Scientist: The surface this nanobody covers is an exposed strand and a neighbouring helix on a DUF1828 domain-containing protein from Anaerobutyricum hallii.

Target: MRLEGETVLFTDDGYTLNPLYMTGLQLAPAQKKALDSILRQYGVTLNGNALETKSSIETFAQRKHLFLQAIMRVDAFLSDVCLMT

Starting nanobody: QVQLQESGGGLVQPGGSLRLSCAASGTISSSNTMGWYRQAPGKERELVASIIGGRGKAYAESVEGRFTISRDNVKNTLYLQMNSLKPEDTAMYYCRDSSSDSWGQGTQVTVSS

Computed backbone of the complex, before any changes:
Amino acid sequence: MRLEGETVLFTDDGYTLNPLYMTGLQLAPAQKKALDSILRQYGVTLNGNALETKSSIETFAQRKHLFLQAIMRVDAFLSDVCLMT
Amino acid sequence: QVQLQESGGGLVQPGGSLRLSCAASGTISSSNTMGWYRQAPGKERELVASIIGGRGKAYAESVEGRFTISRDNVKNTLYLQMNSLKPEDTAMYYCRDSSSDSWGQGTQVTVSS
């Protein structure tokens, strides 16, 4: 039997953005827009602090790759934010 | 070569919880993809949950919110916390390491009233 409508949820459980919140660092409006732009570029959304995206079973490998790239881009973004302080 | 040993399965009532463990031996990178798959009688093996790239996670929609995957890199152990279990979760659960394409022998989970 084929499972119709199968969806896979990708999440980082908030791990990527957690250092920002634990340090109390607030993003300036331009930085927040930059973060939103990065997330949109990879088709990633926020659920609280968690980065999330979905795929079908058939698109799993492509979505996995893009999600990992998104995490790396957000990591680089946060490193840049920390260096600007 | 990677060798995987699952444990923690058993018989549980609907609504119950189980925690599966998968002990890995051999050389494992903390950044490789590992996951849990399940196969019920007469069905194909399906993805349940996976840890990807060291800290990303993937869940089948049918278990999202009820199951939690985690990994202890010091002990080389992958876990699956299964809460709010349903009869449709009944299956043989397998651990997999994607980089070596290794599978464990499986642990049976049976959810029955």
């Amino acid at each position: 039997m084929r499972l119709e409508g199968e969806t896979v949820l990708f999440t980082d459980d908030g791990y990527t953005l957690n250092p920002l919140y634990m340090t109390g660092l607030q993003l300036a409006p331009a930085q927040k827009k930059a973060l939103d732009s990065i997330l949109r570029q990879y088709g990633v959304t926020l659920n609280g602090n968690a980065l999330e995206t979905k795929s079908s079973i058939e698109t799993f490998a492509q979505r996995k790759h893009l999600f990992l790239q998104a995490i790396m881009r957000v990591d680089a973004f946060l490193s840049d934010v920390c260096l600007m302080t | 070569q990677v060798q995987l040993q699952e444990s923690g399965g058993g018989l549980v009532q609907p609504g119950g919880s189980l925690r599966l463990s998968c002990a890995a031996s051999g050389t494992i990178s903390s950044s490789n993809t590992m996951g849990w798959y399940r196969q019920a009688p007469g069905k194909e093996r399906e993805l349940v949950a996976s840890i990807i790239g060291g800290r990303g996670k993937a869940y089948a929609e049918s278990v999202e919110g009820r199951f939690t995957i985690s990994r202890d890199n010091v002990k080389n152990t992958l876990y699956l916390q299964m809460n709010s279990l349903k009869p449709e979760d009944t299956a043989m659960y397998y651990c997999r390491d994607s980089s070596s394409d290794s599978w464990g022998q499986g642990t049976q989970v049976t959810v029955s009233s």

How do they meet?

Colleague: Numbering each chain sequentially, the binder's CDR2 pairs backbone to backbone with target Leu9 and Thr11. Its side chains reach target Phe10, Phe60, Lys64 and Leu68. The structures and the binding changes we discuss all come from computation, with no measurement to confirm them.

Scientist: Is it correct that a design with G54A, R55P and G56M in CDR2 is predicted to outperform the start?

Colleague: Yes, it outperforms it and becomes the reference, our best so far. Binder Gly56 only grazed the target, whereas Met56 packs against target Phe10, Lys64, Phe67 and Leu68. Pro55 gives up arginine's salt bridge to target Asp75, keeps Tyr15 and adds Asp12 and Ile71. Binder Ala54 makes no lasting contact. Covering more hydrophobic surface probably helps, though no substitution is isolated.

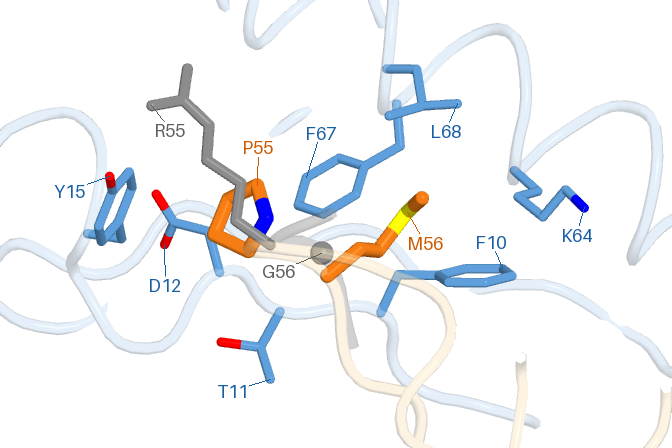
R55P and G56M near target Phe10, Tyr15, Phe67 and Leu68, with old side chains gray, new ones orange and target residues blue. The close-ups each come from a single predicted structure, whose polar contacts are dashed; the text follows the consensus of the predictions, so the two can differ.

Scientist: True or false: adding N32D and T33E in CDR1 would outperform the reference.

Colleague: True, in the prediction, and both carry forward. Neither original residue held a steady contact. Binder Glu33 now forms a salt bridge with target Lys64, which Met56 stops touching, while Asp32 remains unengaged. The charge pairing is the likelier contributor.

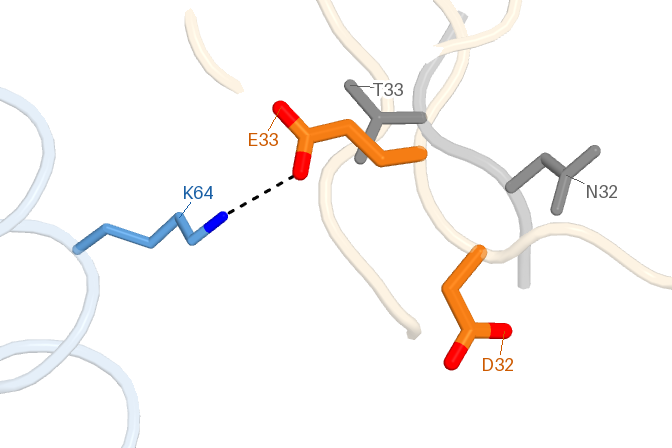
T33E and N32D with target Lys64.

Scientist: Any binding benefit from I52T, P55L and Y59K?

Colleague: None; they are a predicted liability. Binder Ile52 rested on target Phe10 and Lys64, and the smaller, polar threonine holds neither. Leu55 keeps only target Tyr15. Lys59 retains the backbone hydrogen bond but packs on target Leu9 instead of Thr11. Lost nonpolar packing may be the cost.

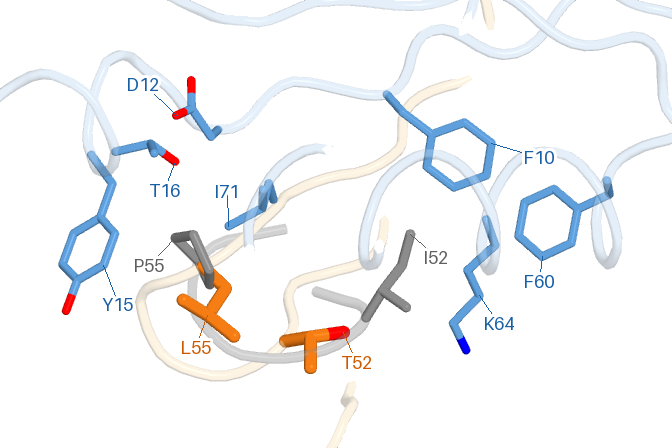
P55L and I52T near target Phe10, Tyr15, Lys64 and Ile71.

Scientist: Is complex formation favoured or disfavoured by P55M and Y59G?

Colleague: Strongly disfavoured in the model, with no reliable pose to inspect. The binder loses the proline that met target Asp12, Tyr15 and Ile71, and the ring that covered Thr11. Both replacements add backbone flexibility, which might unsettle CDR2.

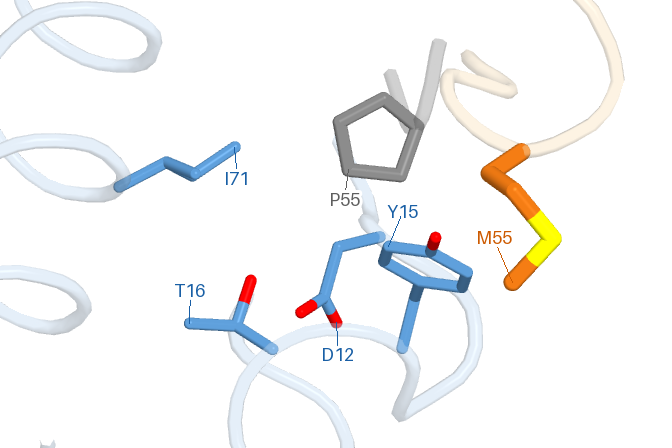
P55M laid onto the earlier design's pose, near target Asp12, Tyr15 and Ile71.

Scientist: Would it be correct to expect P55L with Y59F to beat the reference?

Colleague: No, predicted performance is on par, so the reference stays. Binder Leu55 keeps target Tyr15 and Ile71 and trades Asp12 for Leu68. Phe59 preserves tyrosine's contacts with target Leu9 and Thr11, suggesting that the hydroxyl is dispensable.

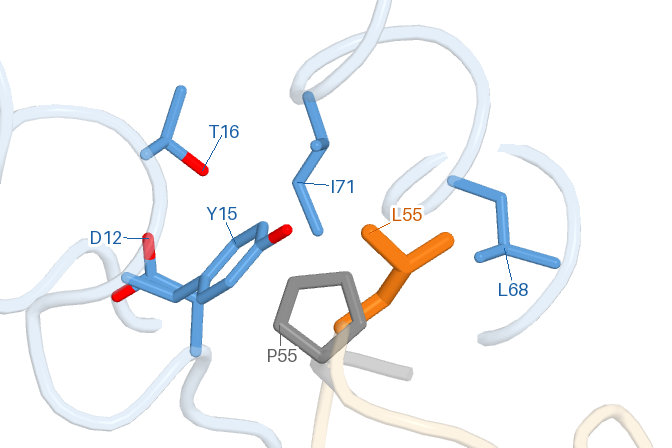
P55L near target Asp12, Tyr15, Leu68 and Ile71.

Scientist: True or false: I52M, A58T and Y59T would improve on the reference.

Colleague: False, they are predicted to underperform badly. Binder Met52 keeps target Lys64 but loses Phe10. Thr58 also leaves Phe10, touching Val8 and Phe60. Thr59 keeps its backbone bond but no longer covers target Thr11. A branched, polar residue at 58 may suit those aromatic neighbours poorly.

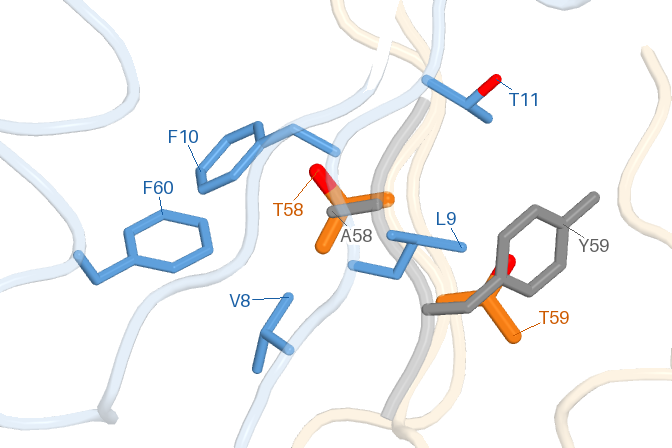
A58T and Y59T near target Val8, Phe10, Thr11 and Phe60.

Scientist: Any benefit from I52L and Y59F, with S99D in CDR3?

Colleague: Yes, a predicted benefit, and this design becomes the reference. Binder Leu52 keeps isoleucine's contacts with target Phe10 and Lys64 and adds Phe60, perhaps because branching farther from the backbone fits better. Phe59 behaves as tyrosine did, and position 99 has no steady contact before or after. Leucine is a plausible cause, but the credit belongs to the set.

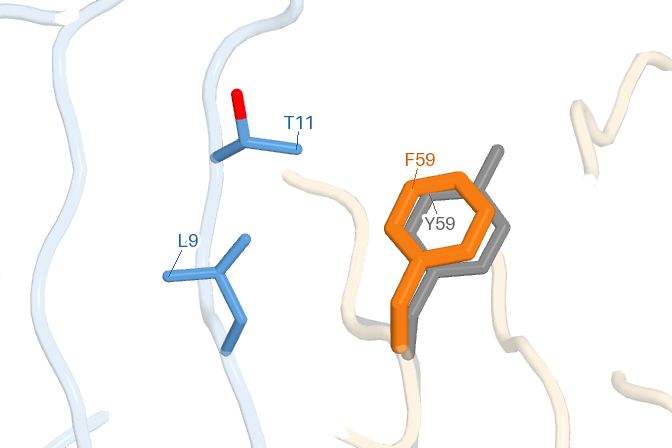
Y59F beside target Leu9 and Thr11.

Scientist: Do E33I, M56T and F59L favour or disfavour the complex?

Colleague: They heavily disfavour it in the prediction, and no dependable pose emerges. Isoleucine cannot replace binder Glu33's salt bridge. Threonine is shorter and more polar than Met56, which spanned target Lys64, Phe67, Leu68 and Ile71, and the ring over Thr11 goes too. Any of these could matter.

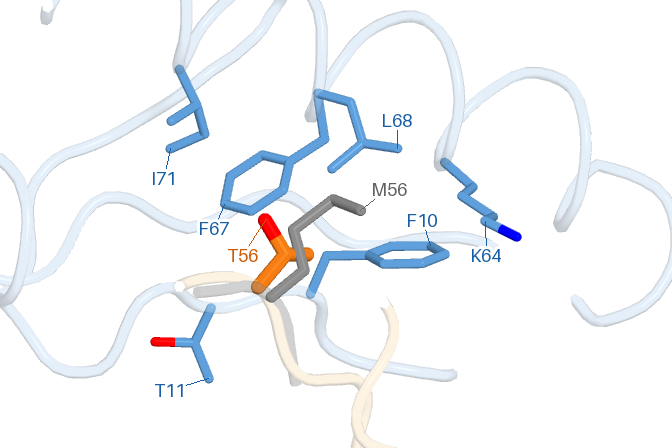
M56T near target Lys64, Phe67, Leu68 and Ile71.

Scientist: Is it correct that L52E, A58I and F59H outperform the reference?

Colleague: No, the predicted binding is much weaker. Binder Glu52 gains a salt bridge to target Lys64 but surrenders leucine's packing on Phe10 and Phe60. Ile58 adds target Val8, while His59 loses Thr11. The new charge pair seems unable to repay the lost packing, especially as binder Glu33 already serves that lysine in the reference.

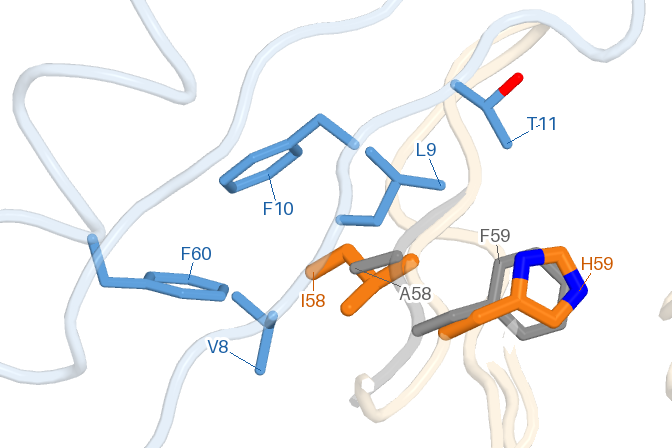
A58I and F59H near target Val8, Phe10, Thr11 and Phe60.

Scientist: True or false: L52F with K57T would do better than the reference.

Colleague: False, it is expected to do far worse. Binder Phe52 trades target Phe60 for Leu68. Thr57 adds a hydrogen bond to the backbone of target Thr11 but loses lysine's salt bridge with Asp13. Binder Pro55 and Phe59 also shed contacts, so the larger ring may disturb the loop's seating.

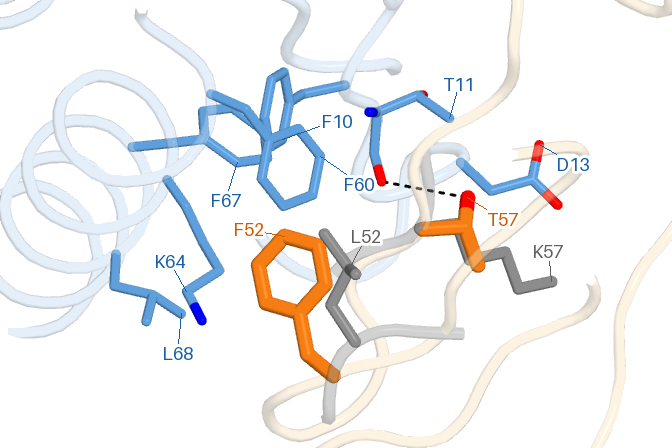
L52F and K57T near target Thr11, Asp13, Phe60 and Leu68.

Scientist: Is there any binding benefit from K57V and A58L?

Colleague: None. The model makes them a severe liability and cannot place the binder with confidence. Valine has no charge to offer target Asp13, and leucine may crowd the spot where binder Ala58 met target Phe10 and Phe60.

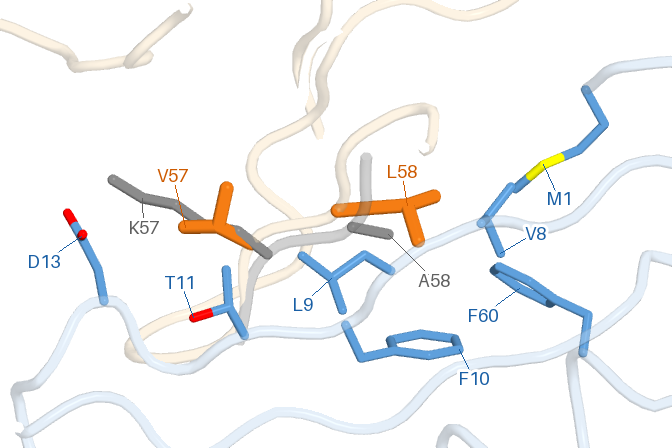
A58L and K57V near target Phe10, Asp13 and Phe60.

Scientist: Is complex formation favoured or disfavoured by L52A, P55E and F59I?

Colleague: Greatly disfavoured, by prediction, and the pose is too uncertain to read. Alanine removes most of the leucine that met target Phe10 and Phe60, and isoleucine replaces the ring over Thr11. Glutamate at binder position 55 might also repel target Asp12.

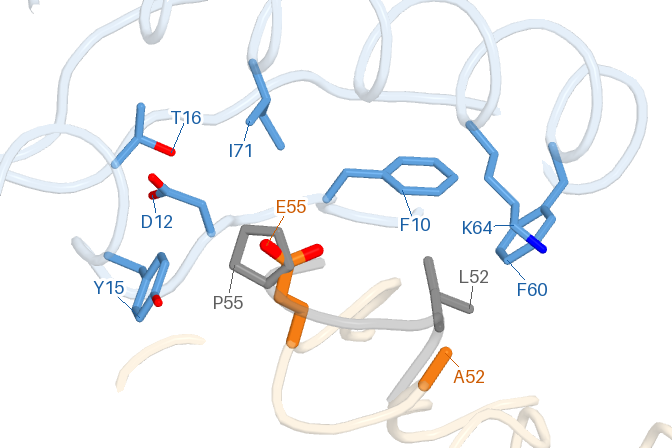
P55E and L52A laid onto the earlier design's pose, near target Phe10, Asp12 and Phe60.

Scientist: Can we say that L52Y with K57T outperforms the reference?

Colleague: No, it falls far short in the prediction. Binder Tyr52 keeps target Phe10 and Lys64, but both it and Ala58 lose Phe60. Thr57 again bonds to target Thr11 and abandons Asp13. Both designs with phenylalanine or tyrosine at 52 carry K57T, so the ring's own effect is unresolved.

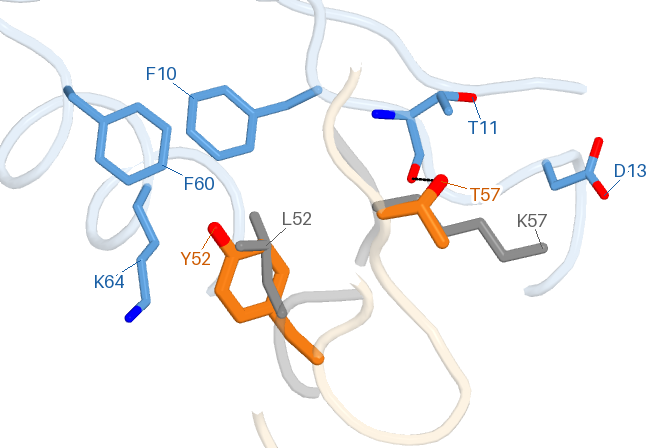
K57T and L52Y near target Phe10, Thr11, Asp13 and Phe60.

Scientist: True or false: L52A, K57L and F59L would surpass the reference.

Colleague: False, with a large predicted loss, and the pose shifts. Binder Ala52 loses all of leucine's contacts, Leu57 exchanges target Asp13 for packing on Thr11, and Leu59 lets go of Thr11. Met56 slips off target Leu68 and Ile71. The backbone bonds at 57 and 59 survive, so strand pairing alone appears insufficient.

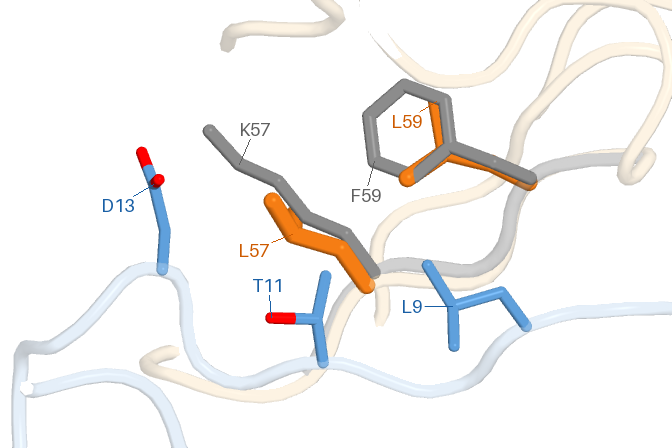
K57L and F59L beside target Leu9, Thr11 and Asp13.

Scientist: Any benefit from L52H, A58G and F59L?

Colleague: None, they are a major predicted liability. Binder His52 keeps target Phe60 and Lys64 but loses Phe10. Gly58 merely brushes the strand, lacking the methyl group that met target Phe10 and Phe60, and Leu59 again misses Thr11. The hydrophobic centre probably ends up underfilled.

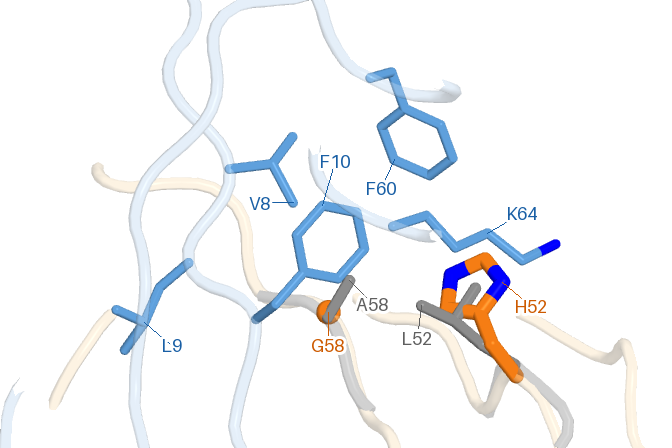
L52H and A58G near target Phe10, Phe60 and Lys64.

Scientist: Do L52I, P55S and F59Y favour or disfavour complex formation?

Colleague: They disfavour it in the model. Binder positions 52 and 59 revert to their starting residues: Tyr59 keeps the same contacts, but Ile52 now touches only target Lys64. Ser55 holds target Tyr15 and loses Asp12 and Ile71, and binder Glu61 loses a salt bridge to target Lys54. Thinner packing is a reasonable explanation.

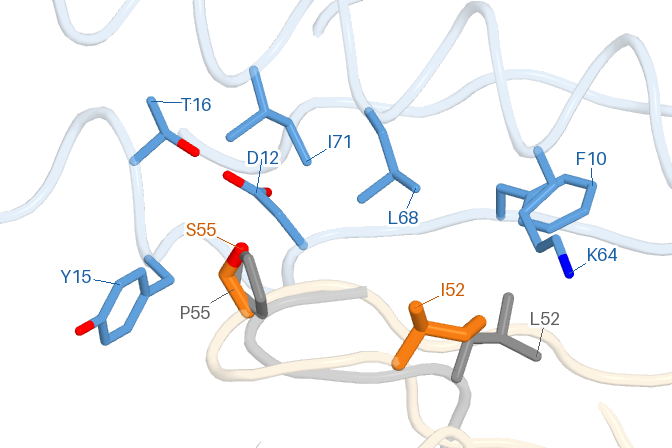
P55S and L52I near target Phe10, Tyr15, Lys64 and Ile71.

Scientist: Is it correct to expect K57R with A58I to outperform the reference?

Colleague: No, it is predicted to underperform by a wide margin. Binder Arg57 keeps the positive charge, yet packs on target Thr11 without bridging to Asp13. Ile58 adds target Val8, but binder Leu52 loses Phe10 and Phe60, and Met56 loses Ile71. Extra bulk at 58 may displace its neighbours.

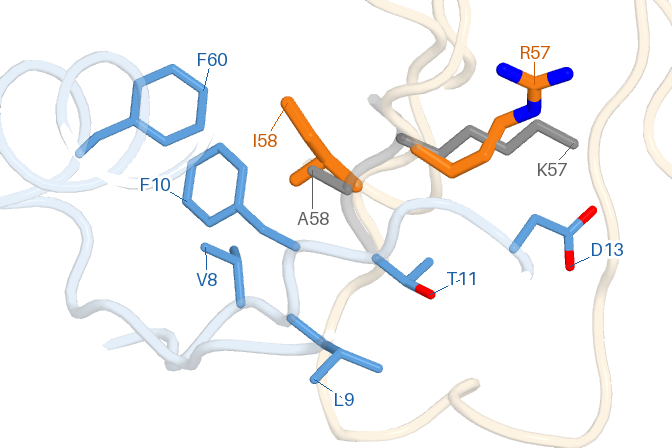
K57R and A58I near target Val8, Phe10, Asp13 and Phe60.

Scientist: Which design comes out best overall?

Colleague: The one carrying N32D, T33E, I52L, G54A, R55P, G56M, Y59F and S99D. It is predicted to bind far better than the start, with a confidently modelled interface.

Final nanobody: QVQLQESGGGLVQPGGSLRLSCAASGTISSSDEMGWYRQAPGKERELVASILGAPMKAFAESVEGRFTISRDNVKNTLYLQMNSLKPEDTAMYYCRDSDSDSWGQGTQVTVSS

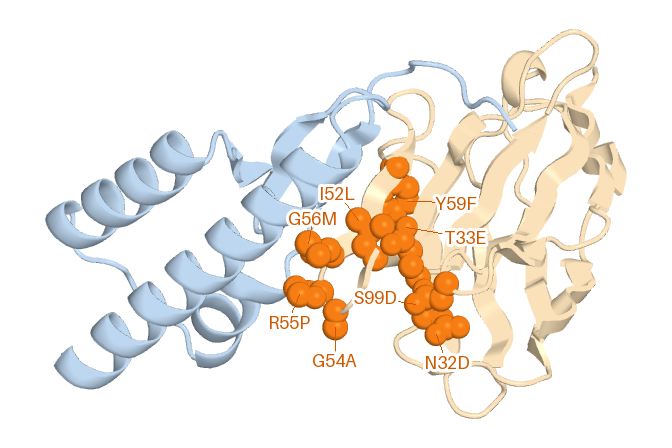
The whole final complex, with the target pale blue, the binder pale orange and side chains that differ from the start as orange spheres.

Scientist: So what does this target want from a binder?

Colleague: The predictions favour backbone pairing from binder positions 57, 59 and 61 to target Thr11, Leu9 and Thr7, backed by close hydrophobic packing. That means leucine at 52 and a small alanine at 58 against target Phe10 and Phe60, methionine at 56 along the helix, and phenylalanine or tyrosine at 59 over target Thr11. Proline suits 55, with leucine apparently tolerated. For charge, they favour binder Glu33 opposite target Lys64 and binder Lys57 opposite target Asp13.

They argue against small or polar residues at 52, anything larger or smaller than alanine at 58, replacing Lys57, even with arginine, and giving up the six-membered ring at 59. Since the substitutions all came in combinations, each single-position preference remains an inference.